Interviewer: How does a small helical binder grip a surface where charged side chains, exposed backbone and small greasy patches lie side by side? That is the problem on this PerC family transcriptional regulator from Enterobacteriaceae.

The target sequence is: MNNISKVLEYIKNNPGVLPSEVAAALPEINKSTTFGAVENLWQAGKIQRVESVDGFRYLVDQLVISSDSVLAALEKRAVELEKKRQWRRAATLWLQAYDAATVNADRERYRKRRARCLTGMTRGKPDSGQVAGHYVGSK

The starting 65-residue minibinder is: SRLENLFLNLIRNLEQTPPPQFKPQAERARAALASEARQGDPREGERILAEFDRRVAEAERARQQ

Predicted starting complex, target first:
């Protein structure tokens, strides 16, 4: 289970890597297991490959991993800001997560997290930032 | 060509890479392209590496504020 995730993570961070390089970088994983993981990931469409003189080099399309890793990064930063009581900043990141999410359950979760941040700001006045302006594409 | 395909895939990834990871991945990408270029047509190799360096410099300026 974790072996496939470790292989995927390495390829994410090392675009254009050969399977032998992945195996050398992850010596805790049996070589044949690493090669099988690469094949499984490619067959499942989770990684892409490019032909080279040294064989196929593997990478993850940044657009695909940006969707998942962008959400994870936004969640992590938003939670950190909530812990520091920086409600305005946290609410902004939850909105960005909402806009990037493609699953309704995630969108609802992000909307509710943002709403709680805005409630956390209301003990005094709401942040006096600009009133909703003419920035039409913003939600 | 294989070299051009490798370039397009690596540069696309690199141009979307956030600043903390940008420089290390640019160095890796250049090394991979240089190794590939040495195996093929020298004129195409020079052209691709020059274009890679140009795109990296543009992307770096956009990120280093």
């Amino acid at each position: 289970m974790n072996n496939i995730s470790k292989v995927l993570e390495y390829i994410k961070n090392n675009p254009g890597v050969l399977p032998s390089e992945v195996a050398a970088a992850l010596p805790e994983i049996n070589k044949s297991t690493t090669f099988g993981a690469v094949e499984n990931l490619w067959q499942a469409g989770k990684i892409q490959r490019v032909e080279s003189v040294d064989g196929f080099r593997y990478l993850v399309d940044q657009l695909v991993i940006s969707s998942d890793s962008v959400l994870a990064a936004l969640e992590k930063r938003a939670v950190e800001l909530e812990k520091k009581r920086q409600w305005r900043r946290a609410a902004t990141l939850w909105l960005q997560a909402y806009d990037a999410a493609t699953v309704n359950a995630d969108r609802e979760r992000y909307r509710k997290r943002r709403a709680r941040c805005l409630t956390g700001m209301t003990r005094g006045k709401p942040d006096s930032g600009q009133v909703a302006g003419h920035y039409v594409g913003s939600k | 060509s294989r070299l051009e395909n490798l370039f397009l895939n690596l540069i696309r990834n690199l141009e979307q890479t956030p600043p903390p990871q940008f420089k290390p991945q640019a160095e890796r990408a250049r090394a991979a392209l240089a190794s590939e270029a040495r195996q093929g047509d020298p004129r195409e190799g020079e052209r691709i590496l020059a274009e890679f360096d140009r795109r990296v410099a543009e992307a770096e300026r956009a990120r280093q504020q």

Designer: It has to cover nonpolar groups while finding partners for any polar groups it takes out of water. All structures and binding effects here are computed predictions, with no experimental measurement behind them. Each mutant is built on, and compared with, the best design so far, called the reference.

Interviewer: What does R2P/E36Q do?

Designer: It is predicted to diminish binding. Proline removes a positive charge from the binder's first helix, and glutamine a negative one from its second. Neither the start nor the mutant docks reliably, so contacts cannot apportion the blame.

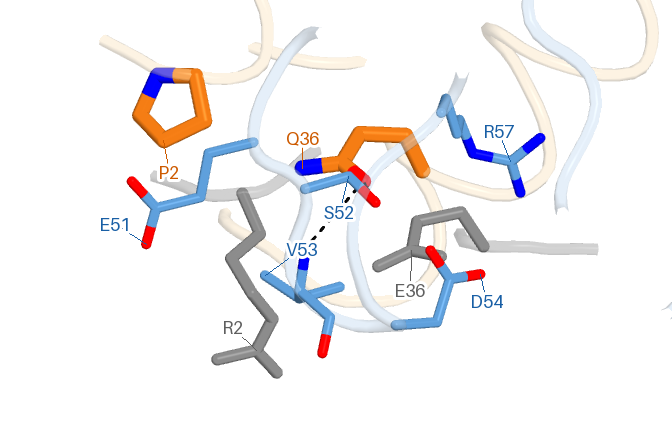
R2P/E36Q is shown with target Glu51, Ser52, Val53, Asp54 and Arg57, with old side chains gray, new ones orange and target residues blue. Each close-up shows one of several predicted models, with close polar atoms joined by dashes; some don't hold up in repeat predictions, and the text doesn't count them.

Interviewer: And L6Y?

Designer: This too is predicted to diminish binding. A larger, hydroxyl-bearing ring replaces leucine in the first helix, but there is no trustworthy placement to explain the result.

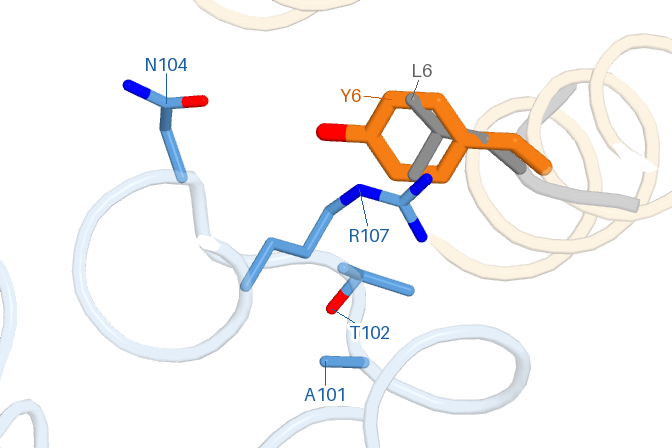
L6Y is shown with target Ala101, Thr102, Asn104 and Arg107, the old binder overlaid on the new pose.

Interviewer: What about Q25S/R28W?

Designer: The pair is predicted to diminish binding. It shortens one second-helix side chain and makes another aromatic. Docking stays uncertain, and their effects cannot be separated.

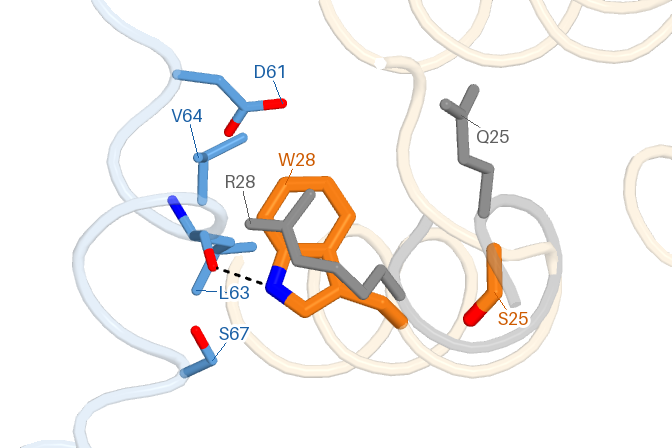
Q25S/R28W appears with target Asp61, Leu63, Val64 and Ser67, the old binder overlaid on the new pose.

Interviewer: How does L10Y fare?

Designer: Tyrosine at this first-helix position is predicted to diminish binding. Its shape may suit the spot less than leucine's, though no dependable pose shows that. The start remains the reference.

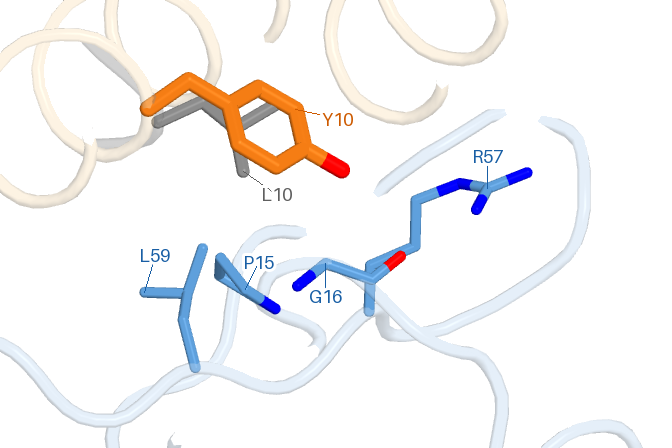
L10Y appears with target Pro15, Gly16, Arg57 and Leu59, the old binder overlaid on the new pose.

Interviewer: And R2S?

Designer: It is predicted to boost binding greatly and becomes the reference. The binder now adopts a well-defined pose, its Ser2 just grazing target Glu51. So faint a contact hardly explains the gain.

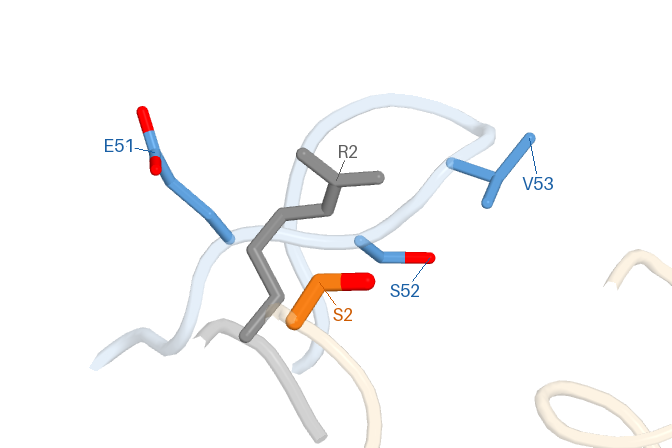
R2S is shown with target Glu51, Ser52 and Val53.

Interviewer: What about S2R/A59L?

Designer: Together they are predicted to boost binding, and both carry forward. The restored Arg2 lies against target Glu51, Ser52 and Val53. Binder Asn13 gains contact with target Pro15, while binder Gln16 stops resting against target Gln62.

This mutant differs from the start only by A59L, so that mutation accounts for its advantage over the start. Yet the binder's Leu59, in the third helix, has no lasting contact with the target. It may steady the helical bundle.

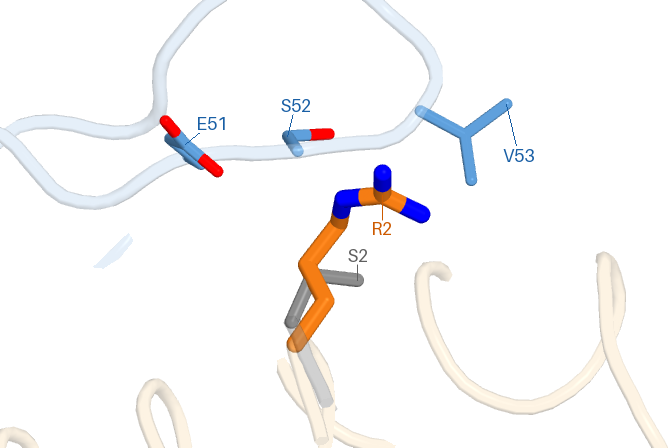
S2R appears with target Glu51, Ser52 and Val53, the old binder overlaid on the new pose.

Interviewer: What does A29F do?

Designer: It is predicted to diminish binding sharply. Ala29, in the binder's second helix, only brushes target Pro15, and with phenylalanine the docking becomes uncertain. There is probably too little room for a ring.

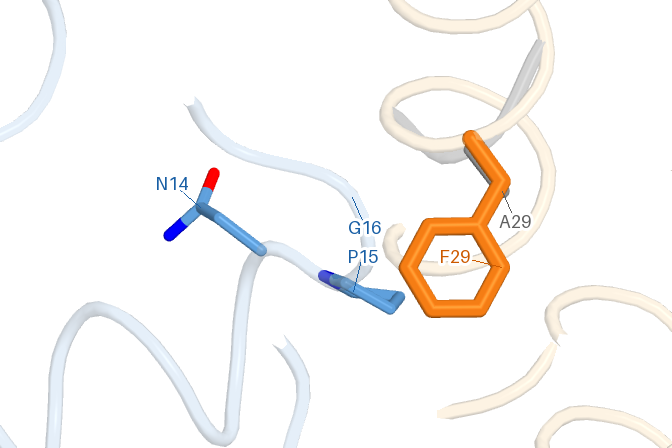
A29F appears with target Asn14, Pro15 and Gly16, the mutant overlaid on the earlier pose.

Interviewer: And L6H/L8I?

Designer: That combination is predicted to diminish binding greatly. Binder Leu6 nestles against target Val50 and Arg57, whereas binder Leu8 makes no consistent contact. The mutant has no reliable placement. Putting polar histidine into a nonpolar contact is a plausible cause, but isoleucine could also weaken the helix.

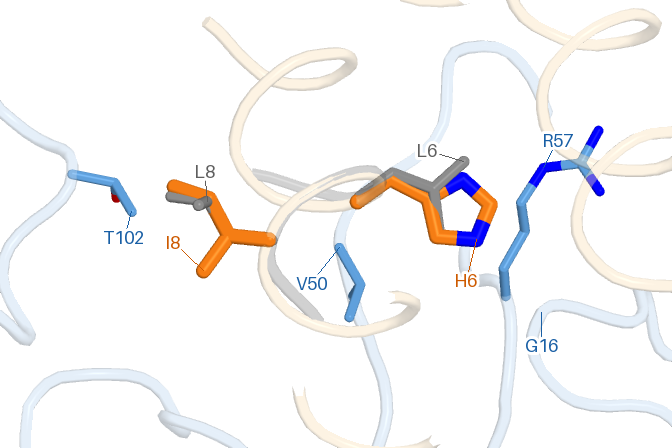
L6H/L8I appears with target Gly16, Val50, Arg57 and Thr102, the mutant overlaid on the earlier pose.

Interviewer: How does Q25R fare?

Designer: Arginine is predicted to boost binding strongly, giving a new reference. Like glutamine, it hydrogen-bonds to the backbone of target Lys12 and leans on target Asn13, but it adds a hydrogen bond to that asparagine. Its longer reach and extra donors probably allow this. Binder Arg12 also settles against target Asp61 and Leu63.

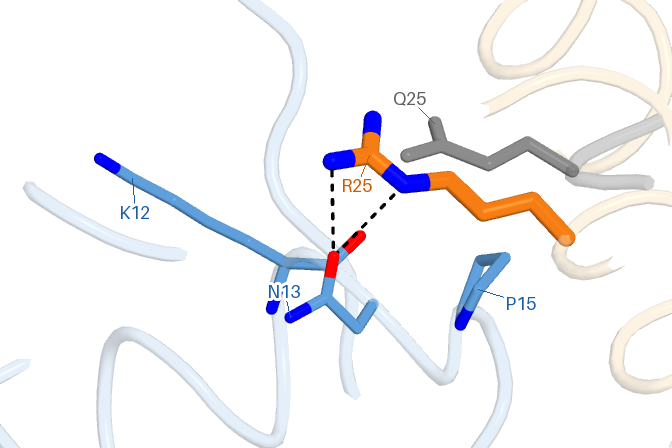
Q25R is shown with target Lys12, Asn13 and Pro15.

Interviewer: What about Q16V?

Designer: It is predicted to diminish binding. Gln16, in the binder's first helix, hydrogen-bonds to target Asp61 and the Gln62 backbone, and touches Leu63. Valine merely rests against target Gln62, and binder Arg12 loses target Leu63. A short, branched side chain seems a poor match for this edge.

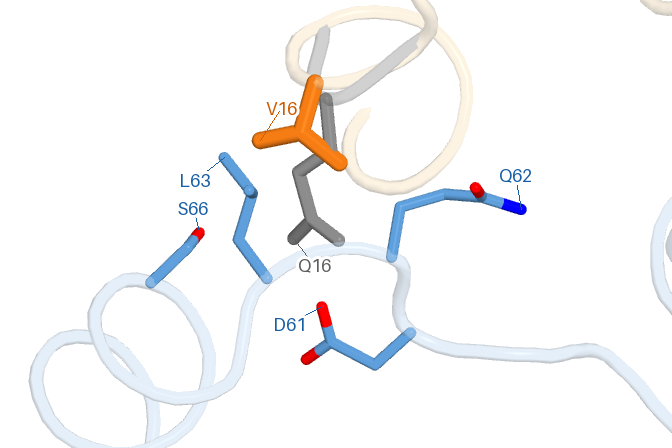
Q16V appears with target Asp61, Gln62, Leu63 and Ser66, the old binder overlaid on the new pose.

Interviewer: And Q16H/R28L?

Designer: These are predicted to diminish binding severely, leaving no dependable pose. Binder Arg28 normally hydrogen-bonds to the backbone of target Asn13 and lies against target Asn14. Leucine's side chain cannot make that bond, but binder Gln16 changes too, so neither mutation can be singled out.

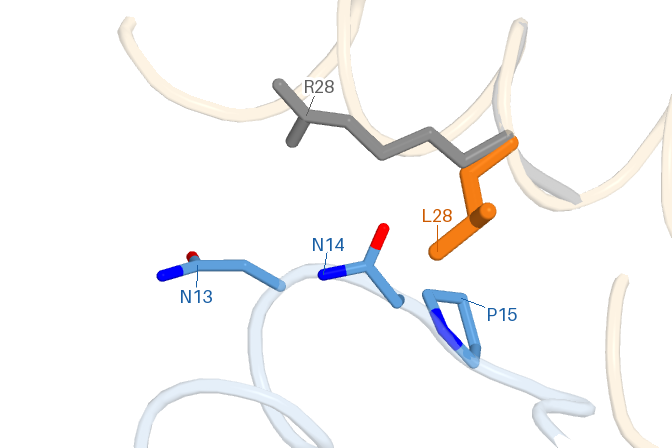
R28L appears with target Asn13, Asn14 and Pro15, the mutant overlaid on the earlier pose.

Interviewer: What does A32T do?

Designer: Threonine is predicted to diminish binding greatly. Binder Ala32 sits against target Gly16. Threonine keeps that contact and reaches target Arg57, but hydrogen bonds vanish from binder Ser35 to target Arg57, binder Glu36 to target Ser52, and binder Gln16 to the target's Gln62 backbone. Glycine allows a close approach, which extra bulk probably obstructs.

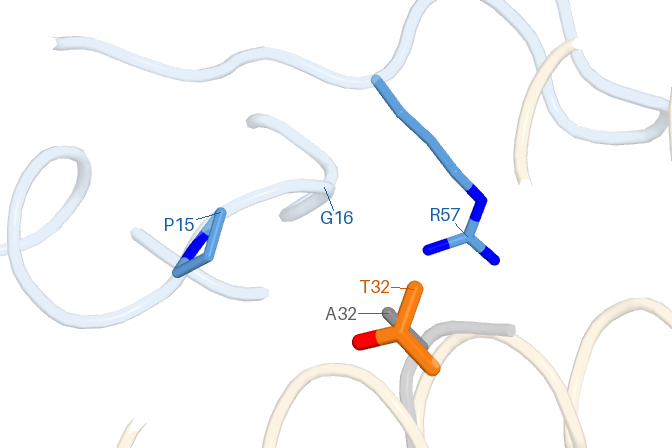
A32T is shown with target Pro15, Gly16 and Arg57.

Interviewer: How about L10I?

Designer: The swap is predicted to diminish binding. Binder Leu10 presses on target Pro15, whereas isoleucine only skims target Pro15 and Leu59. Binder Arg12 and Gln16 also lose their links to target Asp61. The side chains are isomers, so shape appears to matter beyond greasiness.

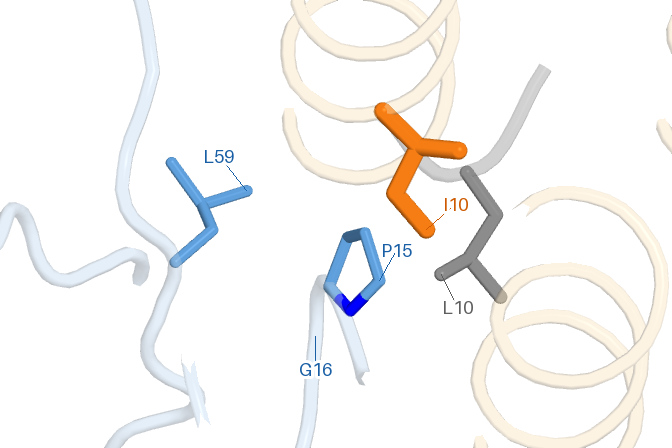
L10I is shown with target Pro15, Gly16 and Leu59.

Interviewer: And A29I?

Designer: It is predicted to diminish binding sharply. Isoleucine meets target Pro15 more fully than alanine does, but the binder shifts. Despite new contacts elsewhere, its Arg12 leaves target Asp61 and Leu63. As with phenylalanine, the side chain seems too large for the original fit.

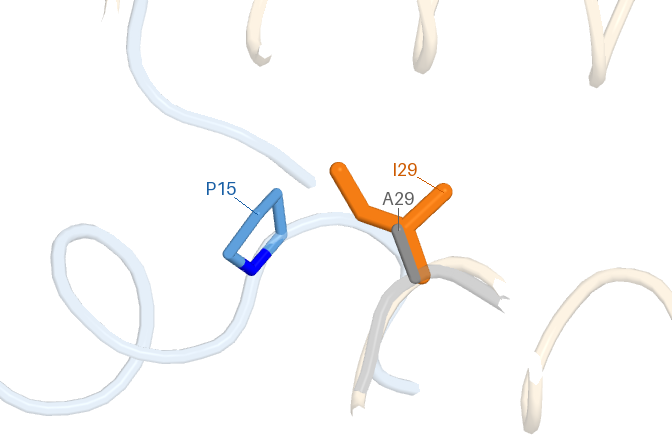
A29I appears with target Pro15, the old binder overlaid on the new pose.

Interviewer: What about E36K?

Designer: Reversing this charge is predicted to diminish binding greatly. Binder Glu36 forms a salt bridge with target Arg57 and hydrogen-bonds to target Ser52 and the Val53 backbone. With lysine, docking is uncertain, plausibly because it cannot accept those bonds and repels the arginine.

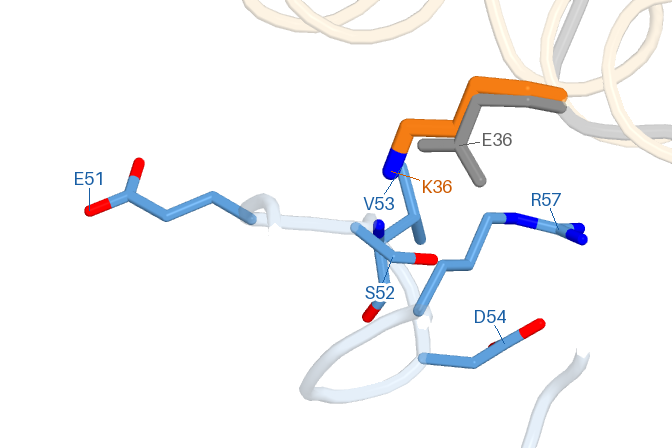
E36K appears with target Glu51, Ser52, Val53, Asp54 and Arg57, the mutant overlaid on the earlier pose.

Interviewer: How does R12E fare?

Designer: Predicted binding is about unchanged, and the reference stays. Binder Arg12 forms a salt bridge with target Asp61 and touches target Leu63, while glutamate finds no stable partner. The pose shifts, and binder Gln16 loses its hydrogen bonds. The contacts do not explain this tolerance, which cautions against treating those bonds as essential.

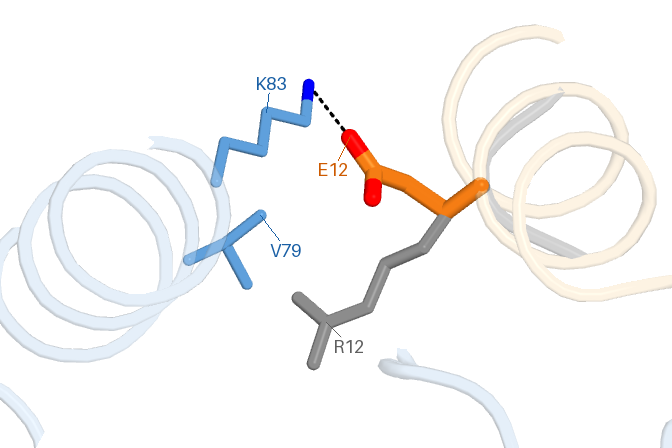
R12E appears with target Val79 and Lys83, the old binder overlaid on the new pose.

Interviewer: And E36P?

Designer: Proline is predicted to diminish binding severely. The binder docks differently, with its Pro36 against target Val50 in place of glutamate's polar network. Losing that network could explain both this result and lysine's, and proline may also distort the helix.

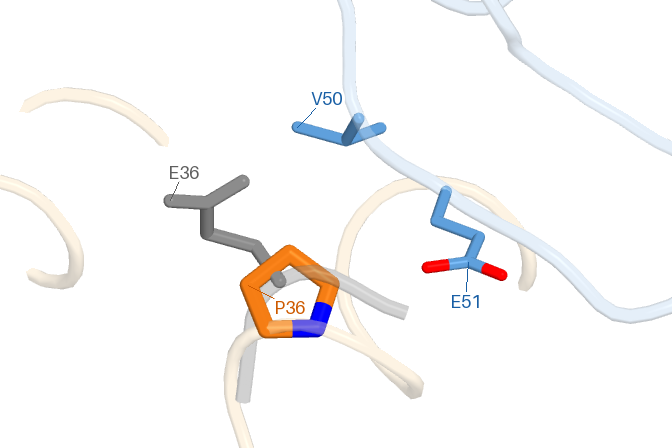
E36P appears with target Val50 and Glu51, the old binder overlaid on the new pose.

Interviewer: What does S35N do?

Designer: It is predicted to diminish binding greatly. Binder Ser35 hydrogen-bonds to target Arg57, which asparagine scarcely contacts. Binder Glu36 loses its bond to target Ser52, and binder Gln16 its bonds to target Asp61 and Gln62. The larger amide apparently cannot reproduce the hydroxyl's geometry.

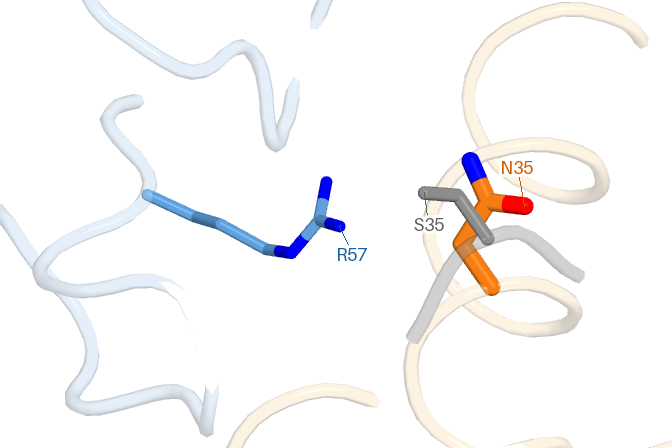
S35N is shown with target Arg57.

Interviewer: What about R12N?

Designer: It is predicted to leave binding much the same, so it is not kept. The pose shifts, and asparagine hydrogen-bonds to target Asp61 in place of the salt bridge. Taken with glutamate, this suggests binder position 12 needs no positive charge.

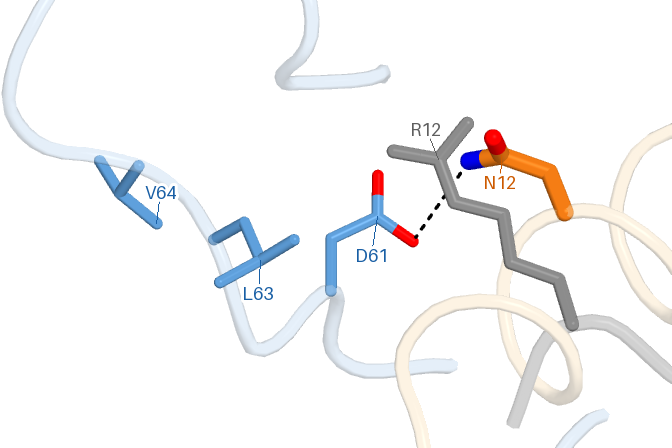
R12N is shown with target Asp61, Leu63 and Val64.

Interviewer: Which design comes out best overall?

Designer: The one carrying Q25R/A59L, which is predicted to boost binding greatly over the start and has a confidently modelled interface.

Its sequence is: SRLENLFLNLIRNLEQTPPPQFKPRAERARAALASEARQGDPREGERILAEFDRRVAELERARQQ

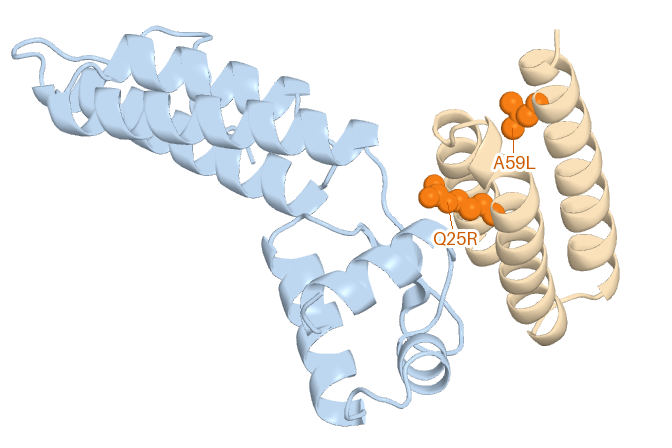
The whole final complex shows the target in pale blue and the binder in pale orange, with side chains that differ from the start as orange spheres.

Interviewer: What does this target want from a binder?

Designer: The predictions favor two helices with close nonpolar contacts flanked by polar ones. On the binder's first helix, they favor Leu6 against target Val50 and Arg57, and Leu10 against target Pro15. Glutamine is preferred to valine at binder position 16, while position 12 tolerates different polar side chains.

On the second helix, they favor arginine at 25, bonding to target Lys12 and Asn13. Binder Arg28 bonds alongside it, though its contribution is never isolated. A small hydroxyl at binder position 35 and a carboxylate at 36 suit target Arg57 and the nearby loop. Away from the interface, leucine is favored at binder position 59.

They disfavor bulk in place of the binder's Ala29 and Ala32, tyrosine at 6 or 10, isoleucine at 10, asparagine at 35, and lysine or proline at 36. A larger side chain that adds a contact can still diminish predicted binding if it disturbs the surrounding fit.